The starting design was a nanobody (VHH) directed at the putative selenium delivery protein YdfZ from Rahnella. All structures and binding effects described here were computed, and none was measured.

Target sequence: MVNTFTYDRYRNRIGQGTRVMDAETGVTGKIAAFRVQNGSPEELRRENCVELVGQKGLFKPVSLMRLEATTA

Starting nanobody sequence: EVQLVESGGGVVQPGGSLRLSCAASGFTVSDNVVYWYRQAAGIERELIAAILLDGYRRYVDSVKGRFTISRDNSENTMYLQMNSLRAEDTGLYYCATYARIGGRIFYKYWGQGTLVTVSS

Predicted starting complex, target first:
């Protein structure tokens, strides 16, 4: 299991399972994976590397906005 | 206090039109990403339209060309114009936004929903 993390638009820590909204498209979802071989959290932040559950394409962490975890 | 109140739902025939309203308080509609969602019985809520931070309007493919999201900043209200309605558009329609409460994490706020029934 990969414990990859990085930082969103507001520098919140985000990783697999974090709920986010993409500021460029308005779509939301949980982070499913990071599509990179390696990289520091700061390097990943600028990469088009985030896969969201149920969404096509990849997202840049710097464009993401962390959402409160769903409780109901 | 953030509140969203939907209105304008009702019963219409296939091919008909409705305009939904969402009156907002506790936040400014023009300063936030705002959304319309819908929920049919037995199905998860689905996003159907949004106005992004820069004012750009987005739609899912199933409503594109038939539905129009808009806003009236002087009334702090957003709208969904629904044309060429189909039976599969039946459901509860919710407006929503994400807003920060003093921090860096966004919270989702929903209205209570307005029912749209498309039937002959």
């Amino acid at each position: 299991m990969v414990n990859t993390f990085t930082y969103d638009r507001y520098r919140n820590r985000i990783g697999q399972g974090t709920r986010v909204m993409d500021a460029e498209t308005g779509v939301t979802g949980k982070i499913a994976a990071f599509r990179v071989q390696n990289g520091s959290p700061e390097e990943l932040r600028r990469e088009n590397c985030v896969e969201l559950v149920g969404q096509k394409g990849l997202f840049k962490p710097v464009s993401l906005m962390r959402l409160e975890a769903t409780t109901a | 206090e953030v509140q969203l109140v939907e209105s304008g739902g009702g019963v219409v025939q296939p091919g008909g039109s409705l305009r939904l309203s969402c009156a907002a308080s506790g936040f400014t509609v023009s300063d936030n990403v705002v959304y319309w969602y819908r929920q049919a019985a037995g199905i998860e809520r689905e996003l159907i339209a949004a106005i992004l931070l820069d004012g750009y309007r987005r739609y899912v493919d199933s409503v594109k060309g038939r539905f129009t999201i808009s806003r009236d900043n002087s009334e702090n209200t957003m709208y969904l114009q629904m044309n060429s309605l189909r039976a599969e558009d039946t459901g509860l329609y919710y407006c929503a936004t994400y807003a920060r409460i003093g921090g860096r994490i966004f919270y989702k706020y929903w209205g209570q929903g307005t029912l749209v029934t498309v039937s002959s």

Residues are numbered sequentially along each chain, without an antibody numbering scheme. In the starting model, the binder's CDR3 residue Phe106 formed backbone-to-backbone hydrogen bonds with target Arg66 and Glu68, while its ring lay against target Tyr10 and Met65. Binder Ile105 and Tyr107 both touched target Glu68, binder Arg100 and Arg104 met the target's Tyr10–Asn12 segment, and binder Tyr98 covered target Met21, Thr28 and Leu67. In CDR1, Val33 rested on target Met21, and in CDR2, Leu52 and Arg58 contacted target Thr25.

## Design 1: Y107H

Y107H, in CDR3, was predicted to improve binding. The tyrosine had simply rested against target Glu68, whereas histidine kept that contact and added a hydrogen bond. The smaller polar ring probably placed a donor within better reach of the carboxylate. The edit was carried forward.

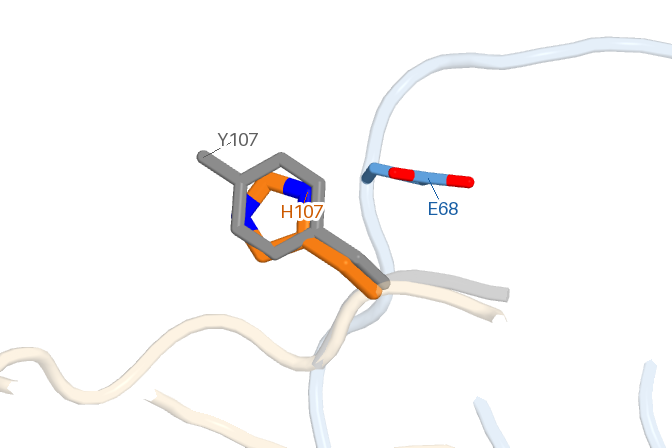
Y107H beside target Glu68, with the old side chain in gray, the new one in orange and the target in blue. Only one of the repeated predictions is pictured each time, with dashes for its possible hydrogen bonds; the description keeps to bonds found in a majority of the models.

## Design 2: L52S

With L52S in CDR2, the nanobody was predicted to bind more tightly, and this became the best design so far. Leucine had contacted only target Thr25; serine also touched target Glu24 and hydrogen-bonded to its backbone. Elsewhere, binder Leu53 gained a backbone-to-backbone hydrogen bond with target Ala23, and binder Tyr35 reached target Met21. The smaller residue may have let CDR2 settle closer to this target loop.

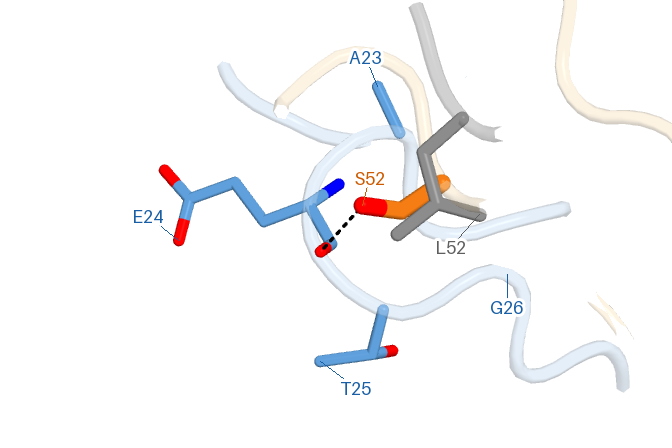
L52S beside target Ala23, Glu24, Thr25 and Gly26.

## Design 3: R58G

Predicted binding was greatly reduced by R58G, which was discarded. This CDR2 arginine had hydrogen-bonded to the backbone of target Thr25 and lain against target Val27. Glycine has no side chain to do either, although the variant could not be placed on the target reliably enough to read its contacts.

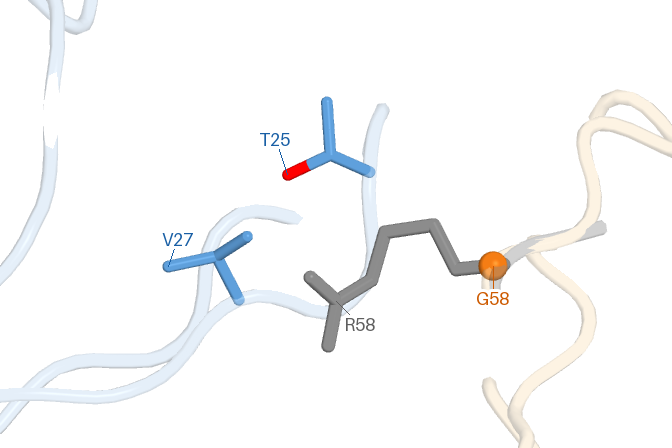
R58G laid onto the earlier design's pose, with target Thr25 and Val27.

## Design 4: D54S

The CDR2 edit D54S was predicted to improve binding and was kept. Aspartate and serine both only grazed target Ala23 and Glu24, but binder Tyr56 gained contact with target Thr25. Removing a negative charge near the target's Glu24 plausibly relieved some repulsion.

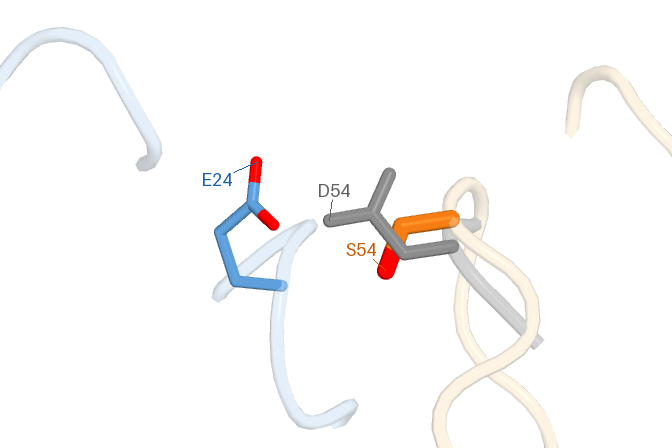
D54S near target Glu24.

## Design 5: R104N + H107P

The design with R104N + H107P was predicted to bind far more weakly than Design 4, the best design so far, and was dropped. Binder Arg104 had hydrogen-bonded to the backbone of target Tyr10 and Arg11, and binder His107 to target Glu68. No dependable arrangement emerged for the variant. Asparagine has less reach, and proline lacks a donor and constrains the backbone, so either CDR3 edit could have been responsible.

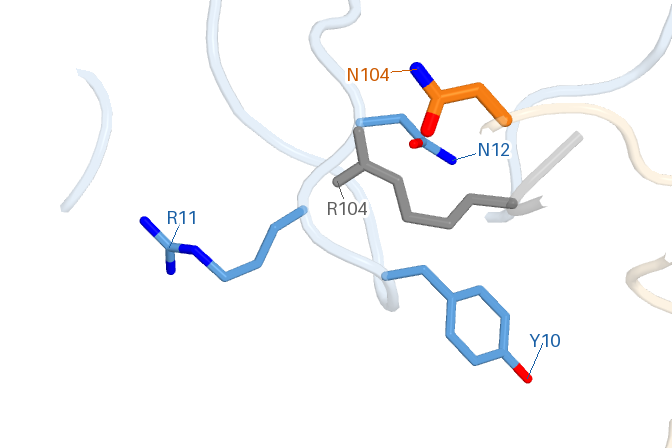
R104N beside target Tyr10, Arg11 and Asn12.

## Design 6: R58G + Y98N

R58G + Y98N was predicted to impair binding severely, and neither edit was kept. Besides losing Arg58, the binder lost the Tyr98 side chain, which in Design 4 hydrogen-bonded to target Arg19 and covered target Met21 and Leu67. The resulting orientation was uncertain. Because R58G had been very damaging alone, this pair said little about asparagine itself.

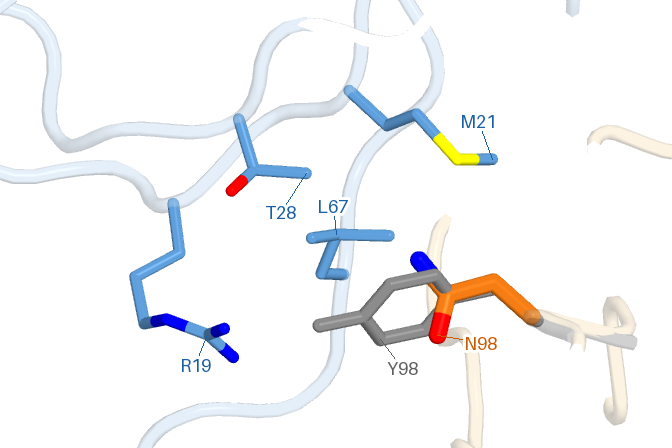
Y98N laid onto the earlier design's pose, with target Arg19, Met21, Thr28 and Leu67.

## Design 7: Y98M

With Y98M alone, predicted binding was sharply reduced, so tyrosine stayed. Methionine could in principle suit the nonpolar target residues Met21 and Leu67, but it offers neither a flat ring nor a hydroxyl for target Arg19. The complex had no well-defined geometry, suggesting that hydrophobicity alone was insufficient here.

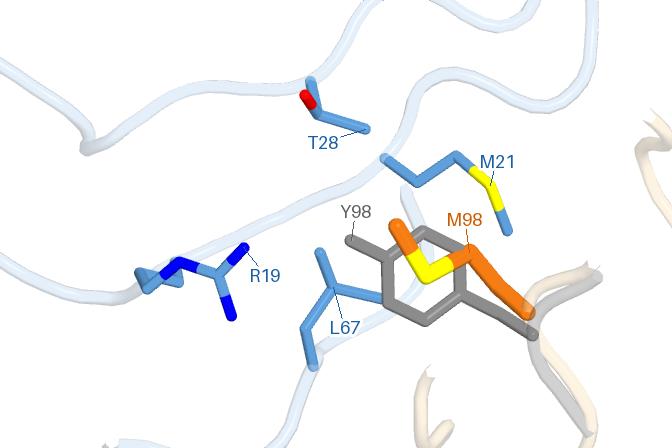
Y98M among target Arg19, Met21, Thr28 and Leu67.

## Design 8: A99P + K108H

The CDR3 pair A99P + K108H was predicted to impair binding greatly and was set aside. Binder Ala99 had made no consistent target contact, binder Lys108 had only brushed target Glu68, and the variant could not be positioned with confidence. The contacts therefore did not explain the loss. Proline may have distorted the loop, but it was not tested separately.

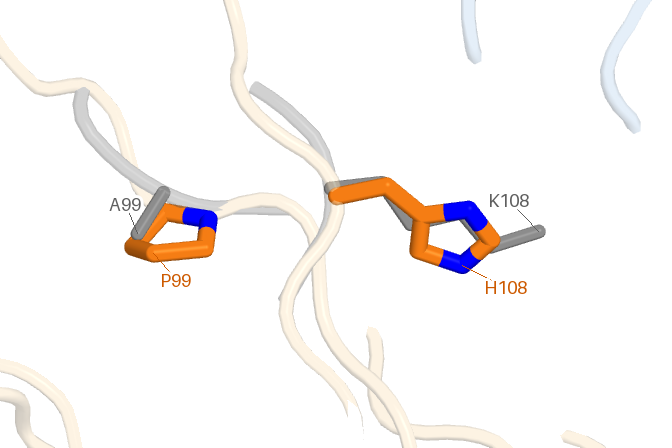
A99P + K108H laid onto the earlier design's pose, with no target residue close enough to be drawn.

## Design 9: S52R

The S52R design was predicted to bind much more weakly and was not retained. Serine had fitted against target Glu24 and Thr25, hydrogen-bonding to the backbone of the former, while arginine gave no reliable complex. Although its charge complements glutamate, arginine was probably too bulky for this close approach.

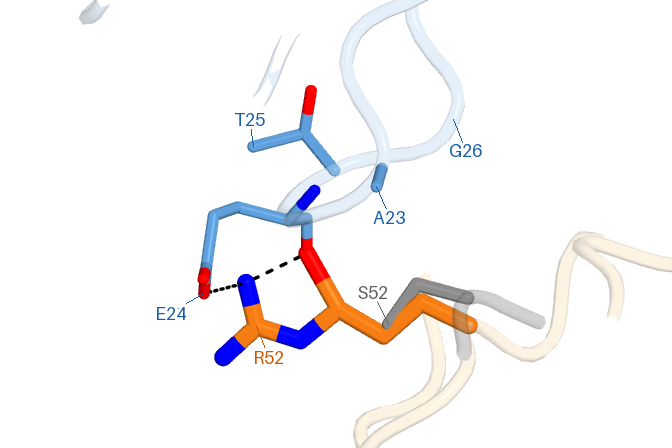
S52R beside target Ala23, Glu24, Thr25 and Gly26.

## Design 10: F106K

Predicted binding was greatly reduced by F106K, and the edit was dropped. The backbone hydrogen bonds to target Arg66 and Glu68 survived. However, the ring had touched target Tyr10, Met65 and Leu67, whereas lysine touched target Met21 and Met65. A flexible, charged chain appeared to be a poor substitute on this largely nonpolar patch.

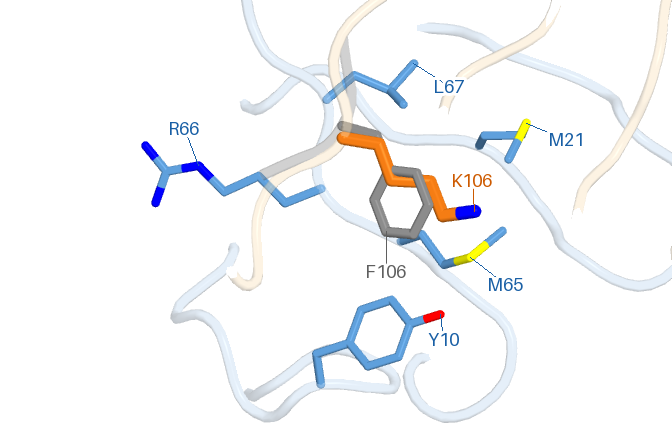
F106K among target Tyr10, Met21, Met65, Arg66 and Leu67.

## Design 11: Y98L

Y98L was predicted to impair binding severely and was rejected. Leucine cannot reproduce the tyrosine's hydrogen bond to target Arg19 or its broad face against target Met21 and Leu67, and the binder's placement became uncertain. Together with Y98M, this pointed to a need for the ring, the hydroxyl or both.

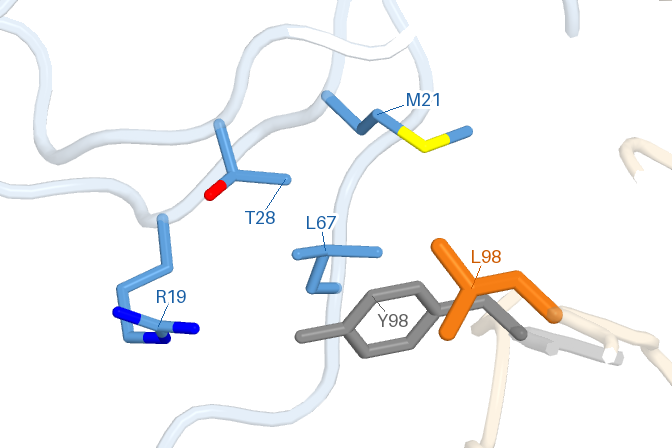
Y98L among target Arg19, Met21, Thr28 and Leu67.

## Design 12: R104Q

With R104Q, the nanobody was predicted to bind more weakly, so arginine remained. The binder's backbone still hydrogen-bonded to target Asn12, but the bonds to the backbone of target Tyr10 and Arg11 were lost, as was the packing against that tyrosine. Arginine's length and multiple donors seemed to matter.

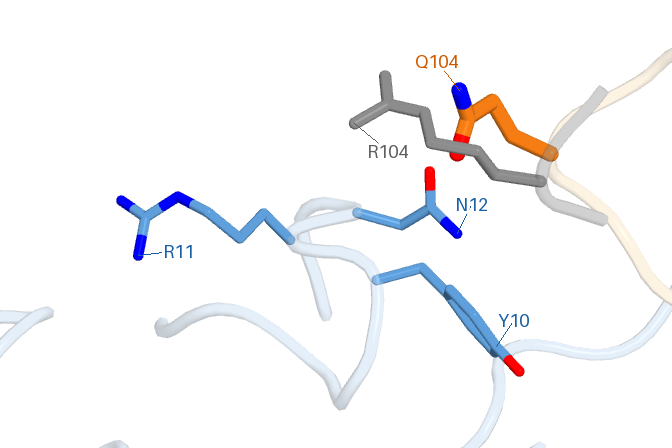
R104Q beside target Tyr10, Arg11 and Asn12.

## Design 13: F106V

F106V was predicted to impair binding greatly and was not kept. Valine preserved the backbone pairing and the contacts with target Met65 and Leu67, but did not reach target Tyr10. Binder Tyr35 also lost target Met21, binder Tyr98 traded its bond to target Arg19 for contact with target Thr28, and binder Val33 gained target Ala23. Both replacements of Phe106 had lost target Tyr10, suggesting that a large ring was needed to span the patch.

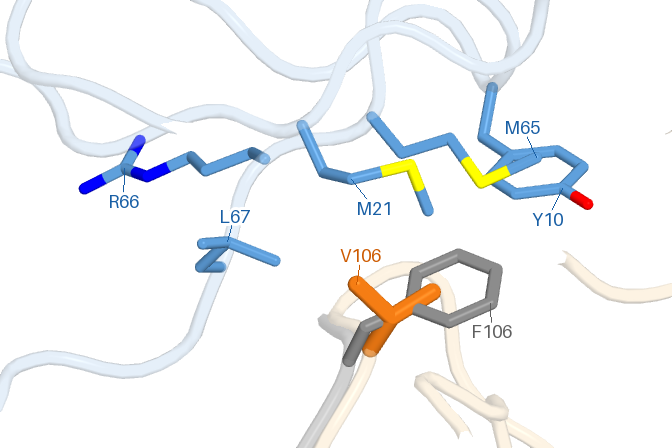
F106V among target Tyr10, Met21, Met65, Arg66 and Leu67.

## Design 14: L53R

Predicted binding was reduced by the CDR2 edit L53R, which was discarded. Leucine had rested on target Ala23 and paired with its backbone. Arginine lost both interactions and came close to target Arg9, where the like charges probably repelled each other. Binder Ser52 also lost contact with target Thr25.

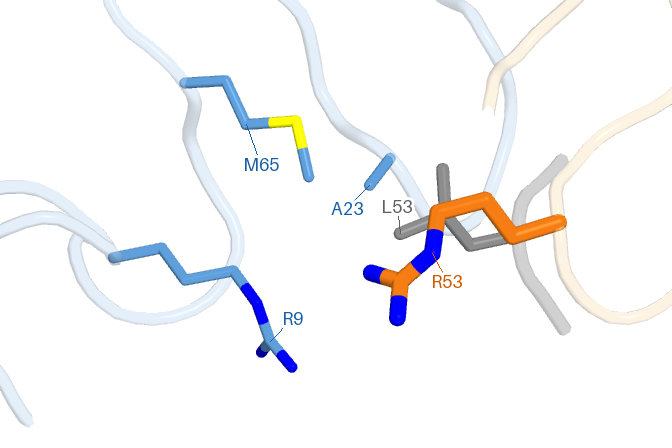
L53R near target Arg9, Ala23 and Met65.

## Design 15: V33F + R58F

The design carrying V33F + R58F was predicted to bind far more weakly and was dropped. Binder Val33 had sat against target Met21 and Gly26, where a ring may have been too large, and phenylalanine at binder position 58 lacked arginine's donors for target Thr25. With no trustworthy structure and neither edit tested alone, the two effects could not be separated.

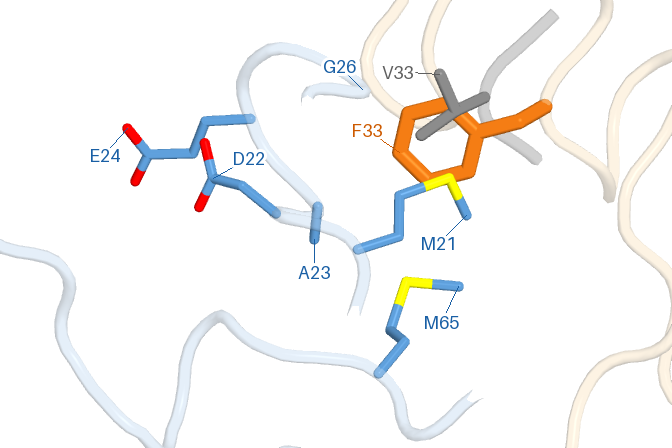
V33F near target Met21, Asp22, Ala23, Glu24, Gly26 and Met65.

## Design 16: R58V

R58V was predicted to impair binding severely, so arginine stayed. Valine's short, nonpolar side chain cannot hydrogen-bond to the backbone of target Thr25, and the variant had no clear orientation on the target. As with glycine, the likely cause was the loss of a long hydrogen-bond donor.

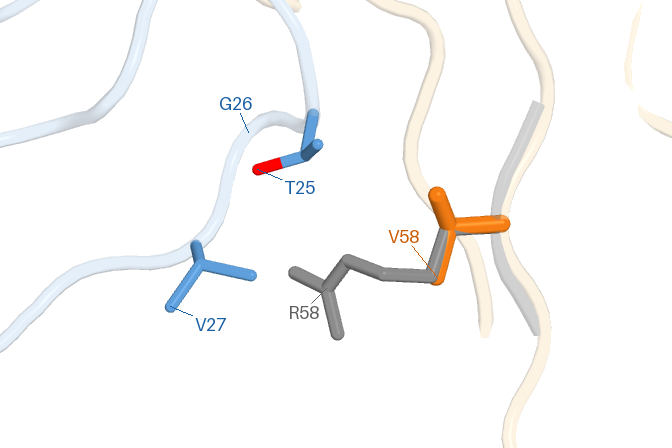
R58V laid onto the earlier design's pose, with target Thr25, Gly26 and Val27.

## Design 17: L53H + R100I

With L53H + R100I, predicted binding was greatly reduced, leaving Design 4 as the best design so far. Histidine still touched target Ala23, although a side-chain hydrogen bond to that residue's backbone replaced the backbone-to-backbone one. In CDR3, isoleucine contacted target Tyr10 as arginine had. These modest changes did not account for so large a loss, and neither edit could be singled out.

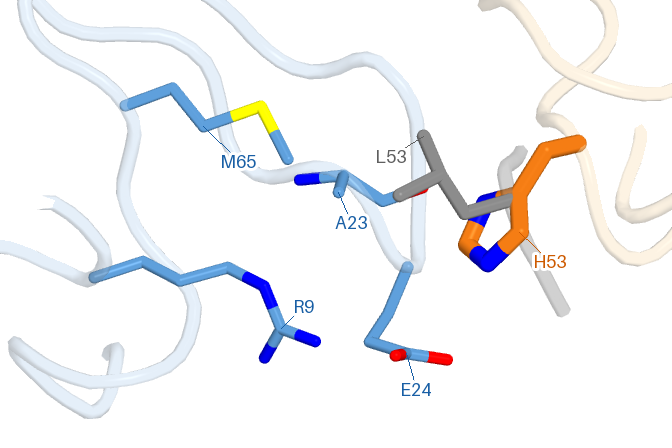
L53H near target Arg9, Ala23, Glu24 and Met65.

## Design 18: S52G + H107Y

The design with S52G + H107Y was predicted to bind more tightly, and both edits were carried forward. Each gave up a hydrogen bond: glycine only skimmed target Ala23 and Glu24, and the restored tyrosine merely rested on target Glu68. Nearby, binder Ser54 gained a hydrogen bond to target Glu24 and binder Leu53 reached target Met65. Binder Val33 shifted from target Gly26 to Ala23, while binder Arg58 lost target Val27. Glycine may have allowed CDR2 to reseat, but neither edit was isolated in this background.

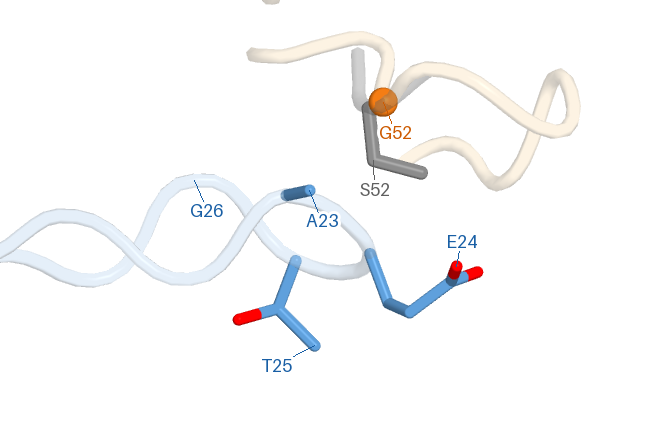
S52G beside target Ala23, Glu24, Thr25 and Gly26.

## Design 19: S54K + I101R

S54K + I101R was predicted to improve binding over Design 18 and was kept. Serine's hydrogen bond to target Glu24 disappeared, and neither new side chain made a lasting target contact, nor had the original CDR3 isoleucine. Binder Arg58 regained target Val27, but direct contacts otherwise left the gain unexplained. The added positive charge might have complemented acidic target residues at a distance.

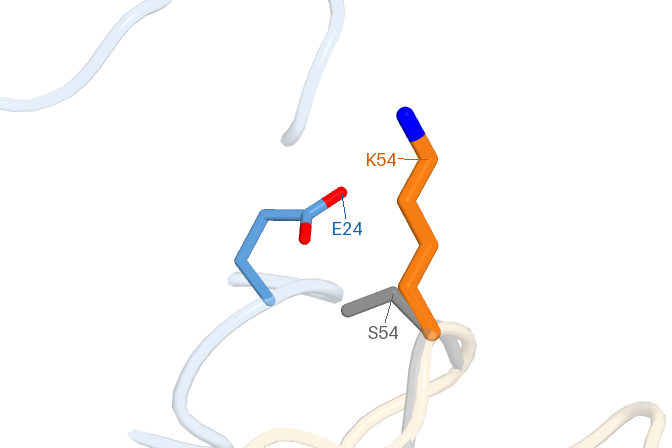
S54K near target Glu24.

## Overall design and target preferences

Design 19 was the best overall and was predicted to bind far more tightly than the start, with a confidently modelled interface. Its net edits were L52G + D54K + I101R.

Final nanobody sequence: EVQLVESGGGVVQPGGSLRLSCAASGFTVSDNVVYWYRQAAGIERELIAAIGLKGYRRYVDSVKGRFTISRDNSENTMYLQMNSLRAEDTGLYYCATYARRGGRIFYKYWGQGTLVTVSS

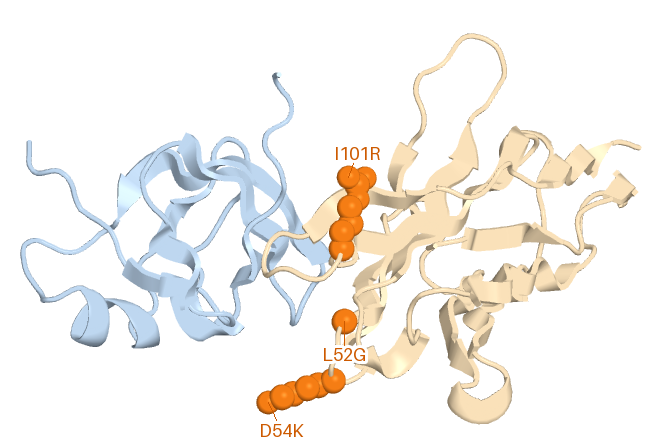
The final complex, with the target in pale blue, the binder in pale orange and side chains that differ from the start as orange spheres.

The predictions favored an interface carried by two aromatic residues and two arginines on the binder. Phe106 bridged target Tyr10 and Met65 while pairing with the target's backbone, and Tyr98 covered target Met21 and Leu67. Arg58 supplied a long donor for the backbone of target Thr25 and Gly26, and Arg104 did the same for target Tyr10 and Arg11. In CDR2, the predictions preferred a small residue at position 52, leucine at 53 and a nonacidic residue at 54, while CDR3 position 107 accommodated histidine or tyrosine.

The same predictions argued against nonaromatic replacements at binder positions 98 and 106, shortening either arginine, adding bulk at 52, and placing positive charge at 53 beside target Arg9. Added positive charge was favored only as the pair at binder positions 54 and 101, outside the closely packed interface.